# Substitutions in a minibinder against a VRR-NUC domain protein

A tryptophan sits in a loop at this binding site, between a helix and the edge of a β-sheet. It belongs to the target, a VRR-NUC domain-containing protein from Sphingomonadaceae, and the design facing it is a 72-residue minibinder. Every structure and every effect on binding described here comes from computation, with no experiment behind it.

Target sequence: MTHGELVNKLLLAVTPFGLAWPNATGCAKVEGRMLRYGLPGSADILACVGGRMIGIEAKVGRDAWRPKQRAFADALTRAGGTYILARSTDGTGDDAVTATLEAIHGC

Starting binder: MKVVAQYFDSKNMKKLLKEEEFETDDLDVMKAVMRSPVEIDGKIYGATGHAIELYLKDGPAYLYVFVKLIQN

Here is the predicted structure of the unmutated complex.
Amino acid sequence: MTHGELVNKLLLAVTPFGLAWPNATGCAKVEGRMLRYGLPGSADILACVGGRMIGIEAKVGRDAWRPKQRAFADALTRAGGTYILARSTDGTGDDAVTATLEAIHGC
Amino acid sequence: MKVVAQYFDSKNMKKLLKEEEFETDDLDVMKAVMRSPVEIDGKIYGATGHAIELYLKDGPAYLYVFVKLIQN
């Protein structure tokens, strides 16, 4: 499965328990310039569940967890939030979904 | 389940300072580990933040702990 498919699957799984949305970051070319948008390294999904700020980073297979993503995890949890690395290795994303919901409810 | 704790330098997120393993099924124990000071090479570090990665069935769970040197 693709990273985007995993993100969408995670979103659908989390939304019954709170507010969740895809967090857009990247670059766009506007009038010949490269513009950066969003907070670099921030999680693929942001959510509020039971009043808690939650970041979910989606990884497919052996996709790397990068230093800027670790820095965001540190900042989010220092502020009282929850950060979950949701990795799927089974090609379906069911493994990542179940593990993510377990981590959300255990917090 | 098996739990792997990895400790990263909060001032240099590329740097893995220590890895250790233990067994527990209790999320409260995992939370306590992620929030507790840790000794690395004879020095005491305090936890600043963390991340959690759970796996189904046979684990392991990964606890990623970001740390900063505590000055005595």

Each step makes one substitution in the template, meaning the best binder so far, and is judged against it.

## The strand pair and the loop that follows

The first step, I52Q, sharply reduces predicted binding. Binder I52, in strand 4, forms backbone hydrogen bonds with target Y83 and L85 and rests its side chain against I84. The glutamine variant cannot be placed reliably on the target. A polar amide is probably a poor fit for this hydrophobic spot, so I52 stays.

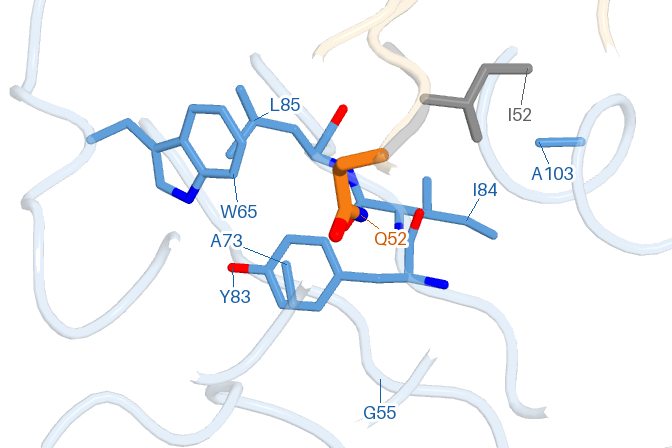
I52Q laid onto the template's pose, with the old side chain gray, the new one orange and target residues, including Y83, I84 and L85, blue. Dashes in these pictures mark polar contacts in a single prediction; some don't hold up in repeat predictions, and the text doesn't count them.

With E53M, predicted affinity falls steeply. Binder E53 lies against target L85 and forms a salt bridge with R87, whereas the variant has no convincing binding mode. Methionine could supply hydrophobic contact but has no charge to offer the arginine, which may be the problem.

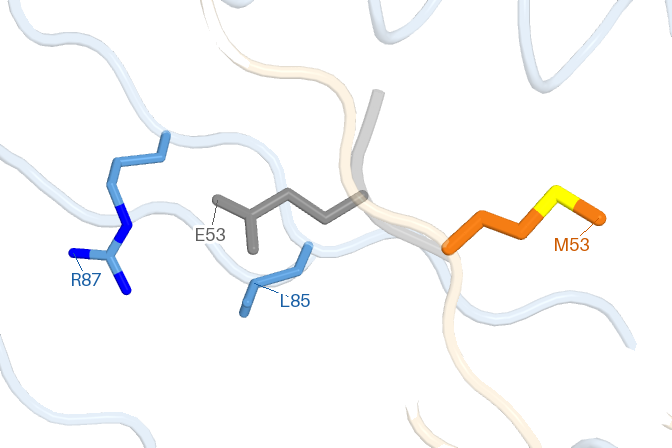
E53M laid onto the template's pose, beside target L85 and R87.

L56G, in the loop after strand 4, improves predicted binding. The leucine contacts target T98 and A99, while glycine only grazes E102, and binder I52 loses its contact with target I84. These losses do not explain a gain, though the loop may settle more easily without a bulky side chain. G56 enters the template.

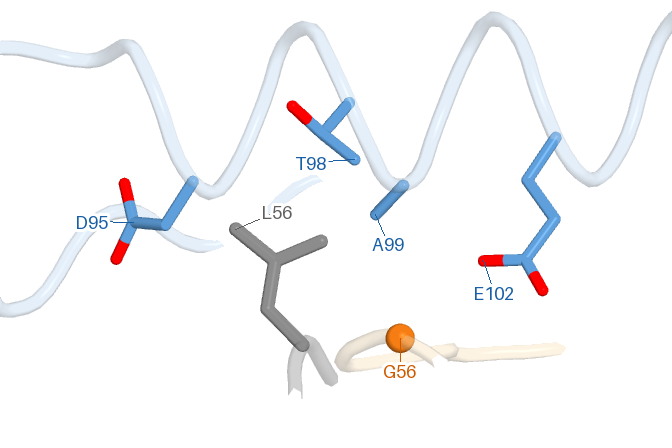
L56G with target D95, T98, A99 and E102.

Next door, Y55S is expected to enhance affinity. In the current template the tyrosine makes only marginal contact with target R87, and serine just brushes A99. Elsewhere, binder I52 regains target I84 and binder L54 settles against target A99, suggesting that a smaller residue lets its neighbors fit better. S55 is carried forward with G56.

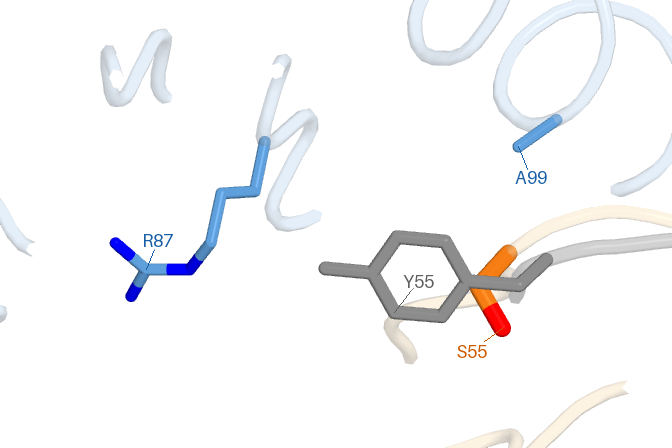
Y55S with target R87 and A99.

## Along strand 4

H50T is predicted to destabilize the complex considerably. Both residues make a backbone hydrogen bond to target T77, but only histidine also leans against it. Binder M13 loses its contact with target P67 as well. Threonine may be too short to cover T77, and the template keeps H50.

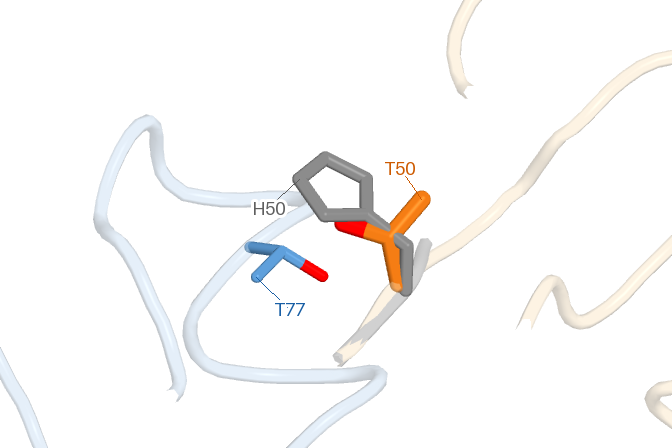
H50T beside target T77.

Predicted affinity falls a long way with E53K. The binder adopts a different pose: in place of the glutamate's contacts with target L85 and R87, lysine touches T82 and A103 and hydrogen-bonds to the A103 backbone. Repulsion from R87 is a plausible cause. Since neutral methionine also fares badly, the negative charge itself appears to matter.

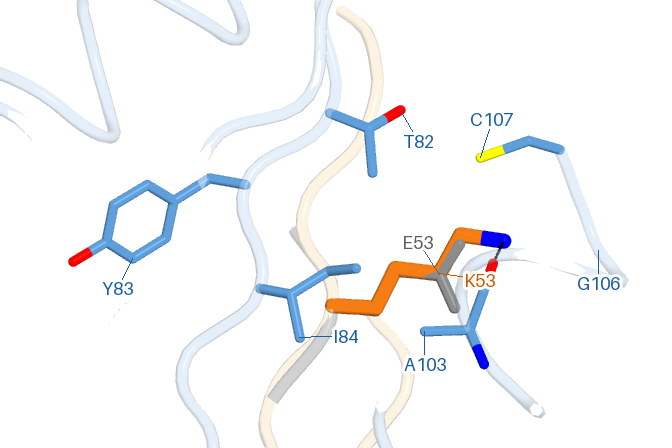
E53K with the old binder laid onto the new pose, near target T82, Y83, I84 and A103.

G49N greatly reduces predicted binding. Binder G49 makes a backbone hydrogen bond to target D74, and with asparagine no dependable model of the complex emerges. The strand probably runs too close to the target helix to fit this side chain, or needs a backbone shape that favors glycine. The template stays as it is.

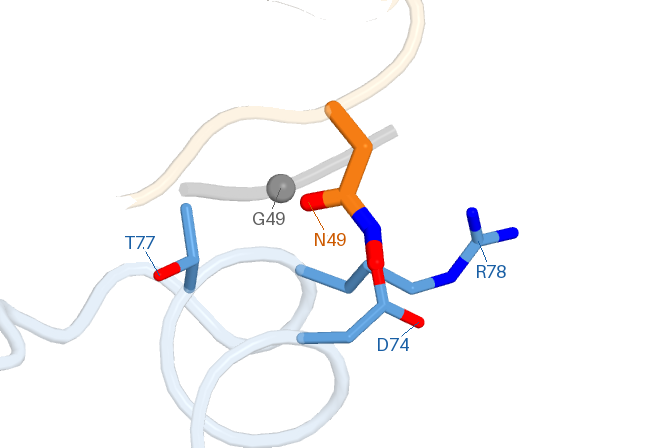
G49N with target D74, T77 and R78.

## Strand 2 and the surface around target W65 and R70

E20I leaves predicted binding essentially unchanged. This position in binder strand 2 has no consistent contact with the target as either glutamate or isoleucine, which likely explains why such a different side chain matters so little. The substitution is not kept.

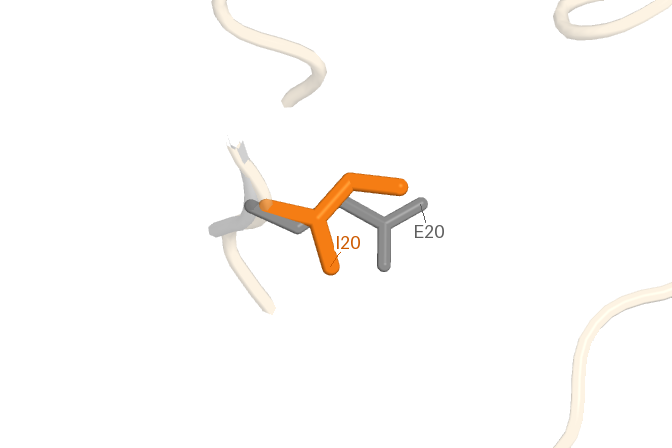
E20I, with no target residue close enough to be drawn.

M13V is expected to reduce affinity. From its loop, binder M13 spreads across target P67, R70, A71 and D74 and makes a backbone hydrogen bond to R70. Valine keeps that bond and the P67 and R70 contacts but misses A71 and D74. Methionine's length and flexibility seem useful for following the helix surface, and it stays.

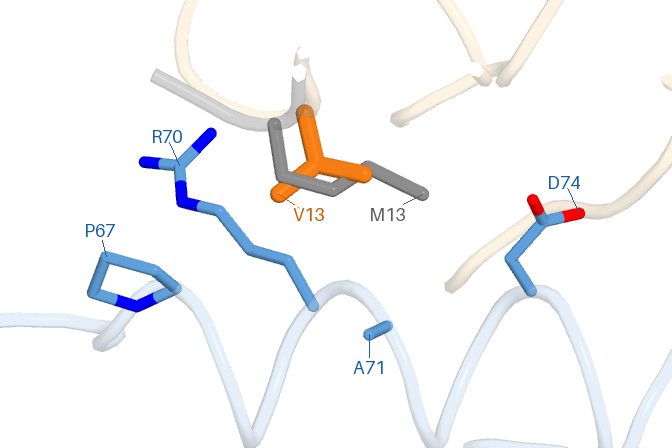
M13V with target P67, R70, A71 and D74.

After Y64F, in strand 5, predicted binding is about the same. Either ring lies against target W65 and L85, so the tyrosine hydroxyl appears to add little. The template retains Y64.

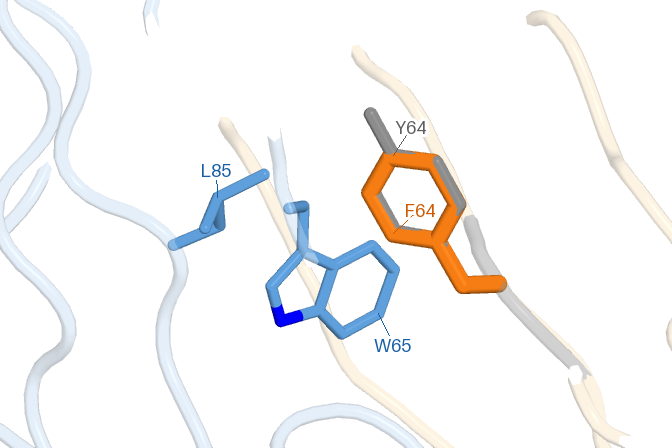
Y64F beside target W65 and L85.

M13P is predicted to destabilize the complex severely. Proline keeps the contact and backbone hydrogen bond with target R70 but gives up P67, A71 and D74. A new hydrogen bond from binder S10 to target D74 does not make up the difference. From methionine to valine to proline, outcomes worsen as less of the helix is covered, and proline may also constrain the loop.

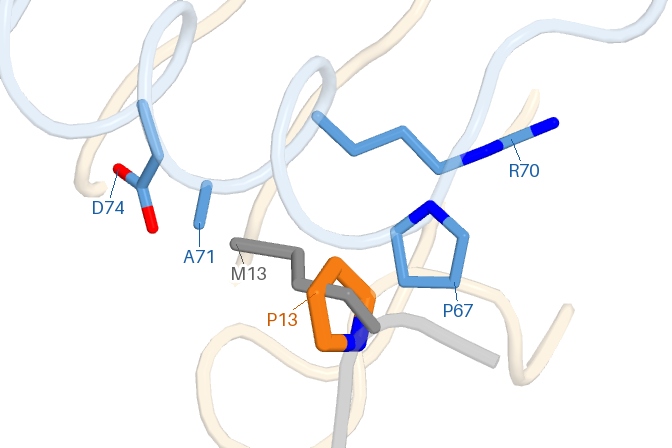
M13P with target P67, R70, A71 and D74.

## Beside target I84

Predicted affinity falls with I52M. The backbone hydrogen bonds to target Y83 and L85 survive, but the side-chain contact with I84 is lost. Being hydrophobic is apparently not enough here, and unbranched methionine may fill the space less neatly than isoleucine.

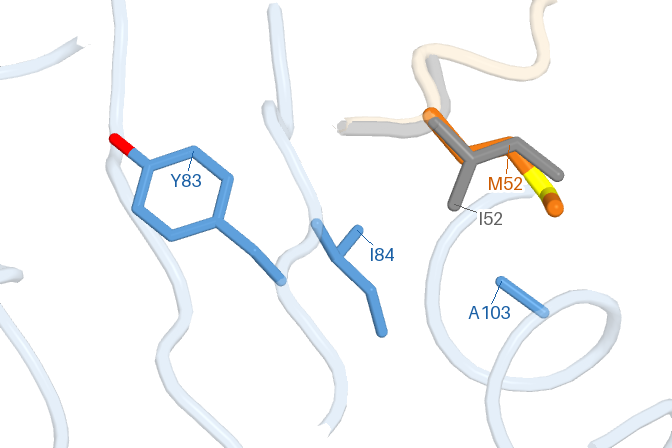
I52M with target Y83, I84 and A103.

I52L also reduces predicted binding. Leucine preserves the strand pairing but contacts target A103 instead of I84. Because leucine and isoleucine are isomers, this points to shape: branching at the β-carbon suits a strand and may put bulk just where I84 can meet it. Both hydrophobic replacements cost less than glutamine, but I52 remains in the template.

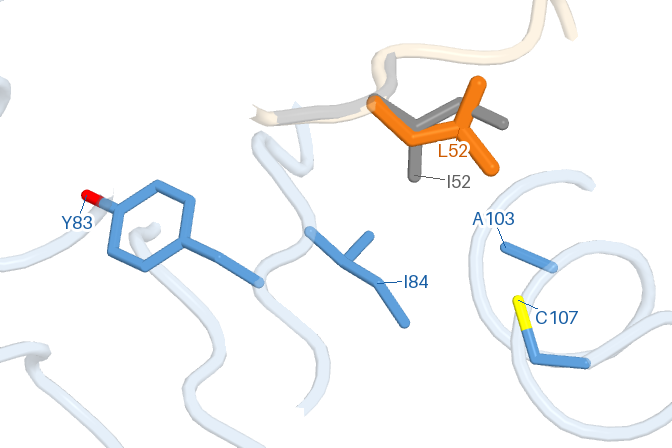
I52L with target Y83, I84, A103 and C107.

## The aromatic residues of strand 5

F66K is expected to reduce affinity drastically. The ring of binder F66 nestles among target W65, R70, A73 and D74, and the lysine variant finds no well-defined position on the target. The likely reason is that it removes a broad nonpolar surface next to the tryptophan and brings a positive charge close to R70.

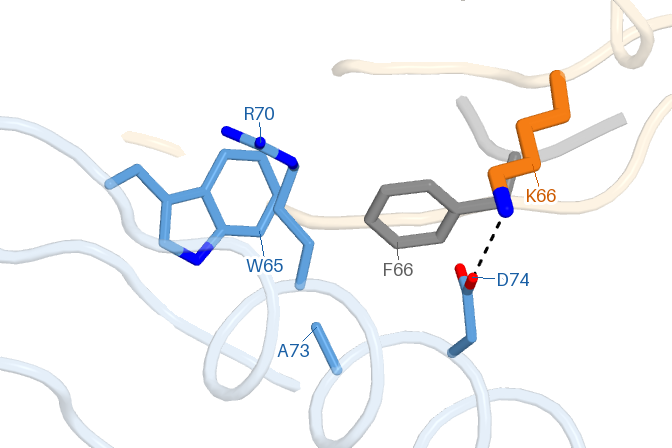
F66K with target W65, R70, A73 and D74.

Y64V brings a large fall in predicted affinity. Binder Y64 spans target W65 and L85, while the placement of the valine variant is too uncertain to assign contacts. Given that phenylalanine is tolerated, the reach and flat face of the ring are probably what count. The template keeps both Y64 and F66.

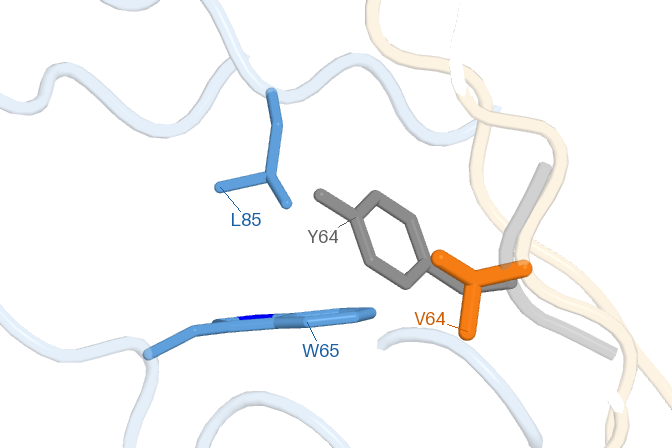
Y64V beside target W65 and L85.

## The loop facing target T98

G56A improves predicted binding. In this template the glycine only skims target A99, whereas alanine sits against D95 and T98. A methyl group may add contact and steady the loop without the crowding that leucine might cause, although leucine and alanine are not compared in the same background. A56 is kept.

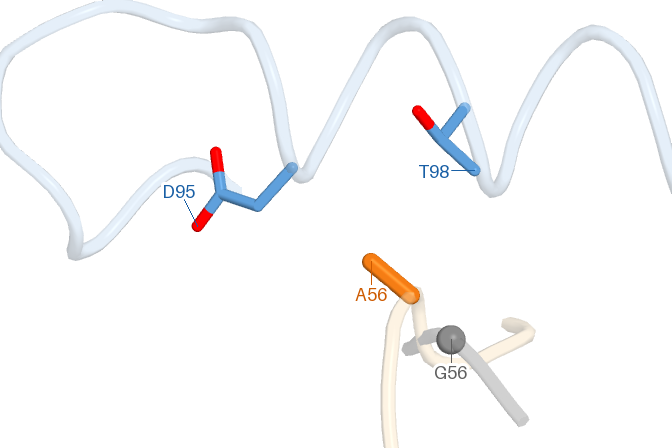
G56A with target D95 and T98.

## The whole interface

The best design overall carries Y55S and L56A relative to the start, and its predicted binding is greatly improved, with a confidently modelled interface.

Final binder: MKVVAQYFDSKNMKKLLKEEEFETDDLDVMKAVMRSPVEIDGKIYGATGHAIELSAKDGPAYLYVFVKLIQN

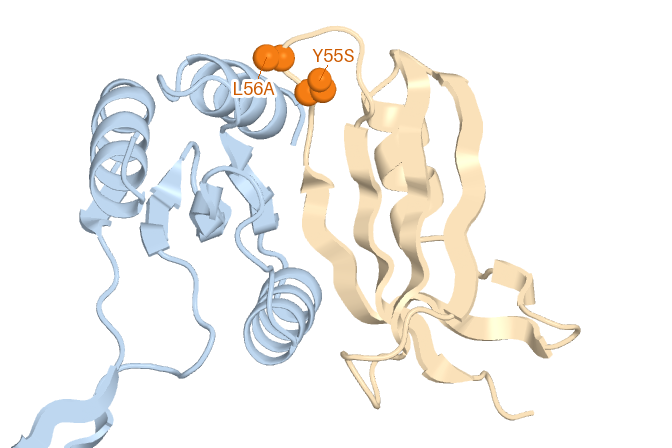
The whole final complex, with the target pale blue, the binder pale orange and the side chains changed by Y55S and L56A as orange spheres.

The predictions favor a binder that pairs a strand with the target's sheet edge at Y83 and L85. Along that strand they prefer glycine at 49 next to target D74, histidine at 50 over T77, β-branched isoleucine at 52 against I84, and an acidic residue at 53 opposite R87. Around target W65 they favor aromatic rings, with tyrosine or phenylalanine at binder position 64 and phenylalanine at 66. A long, flexible methionine at 13 covers the target helix from P67 to D74, while the loop after strand 4 does best with small residues, serine at 55 and alanine at 56.

The changes to avoid, on these predictions, are a polar or differently shaped side chain at 52, loss or reversal of the charge at 53, and added bulk at 49. They also argue against shorter side chains at 13 and 50, removal of either ring on strand 5, and large residues at 55 and 56.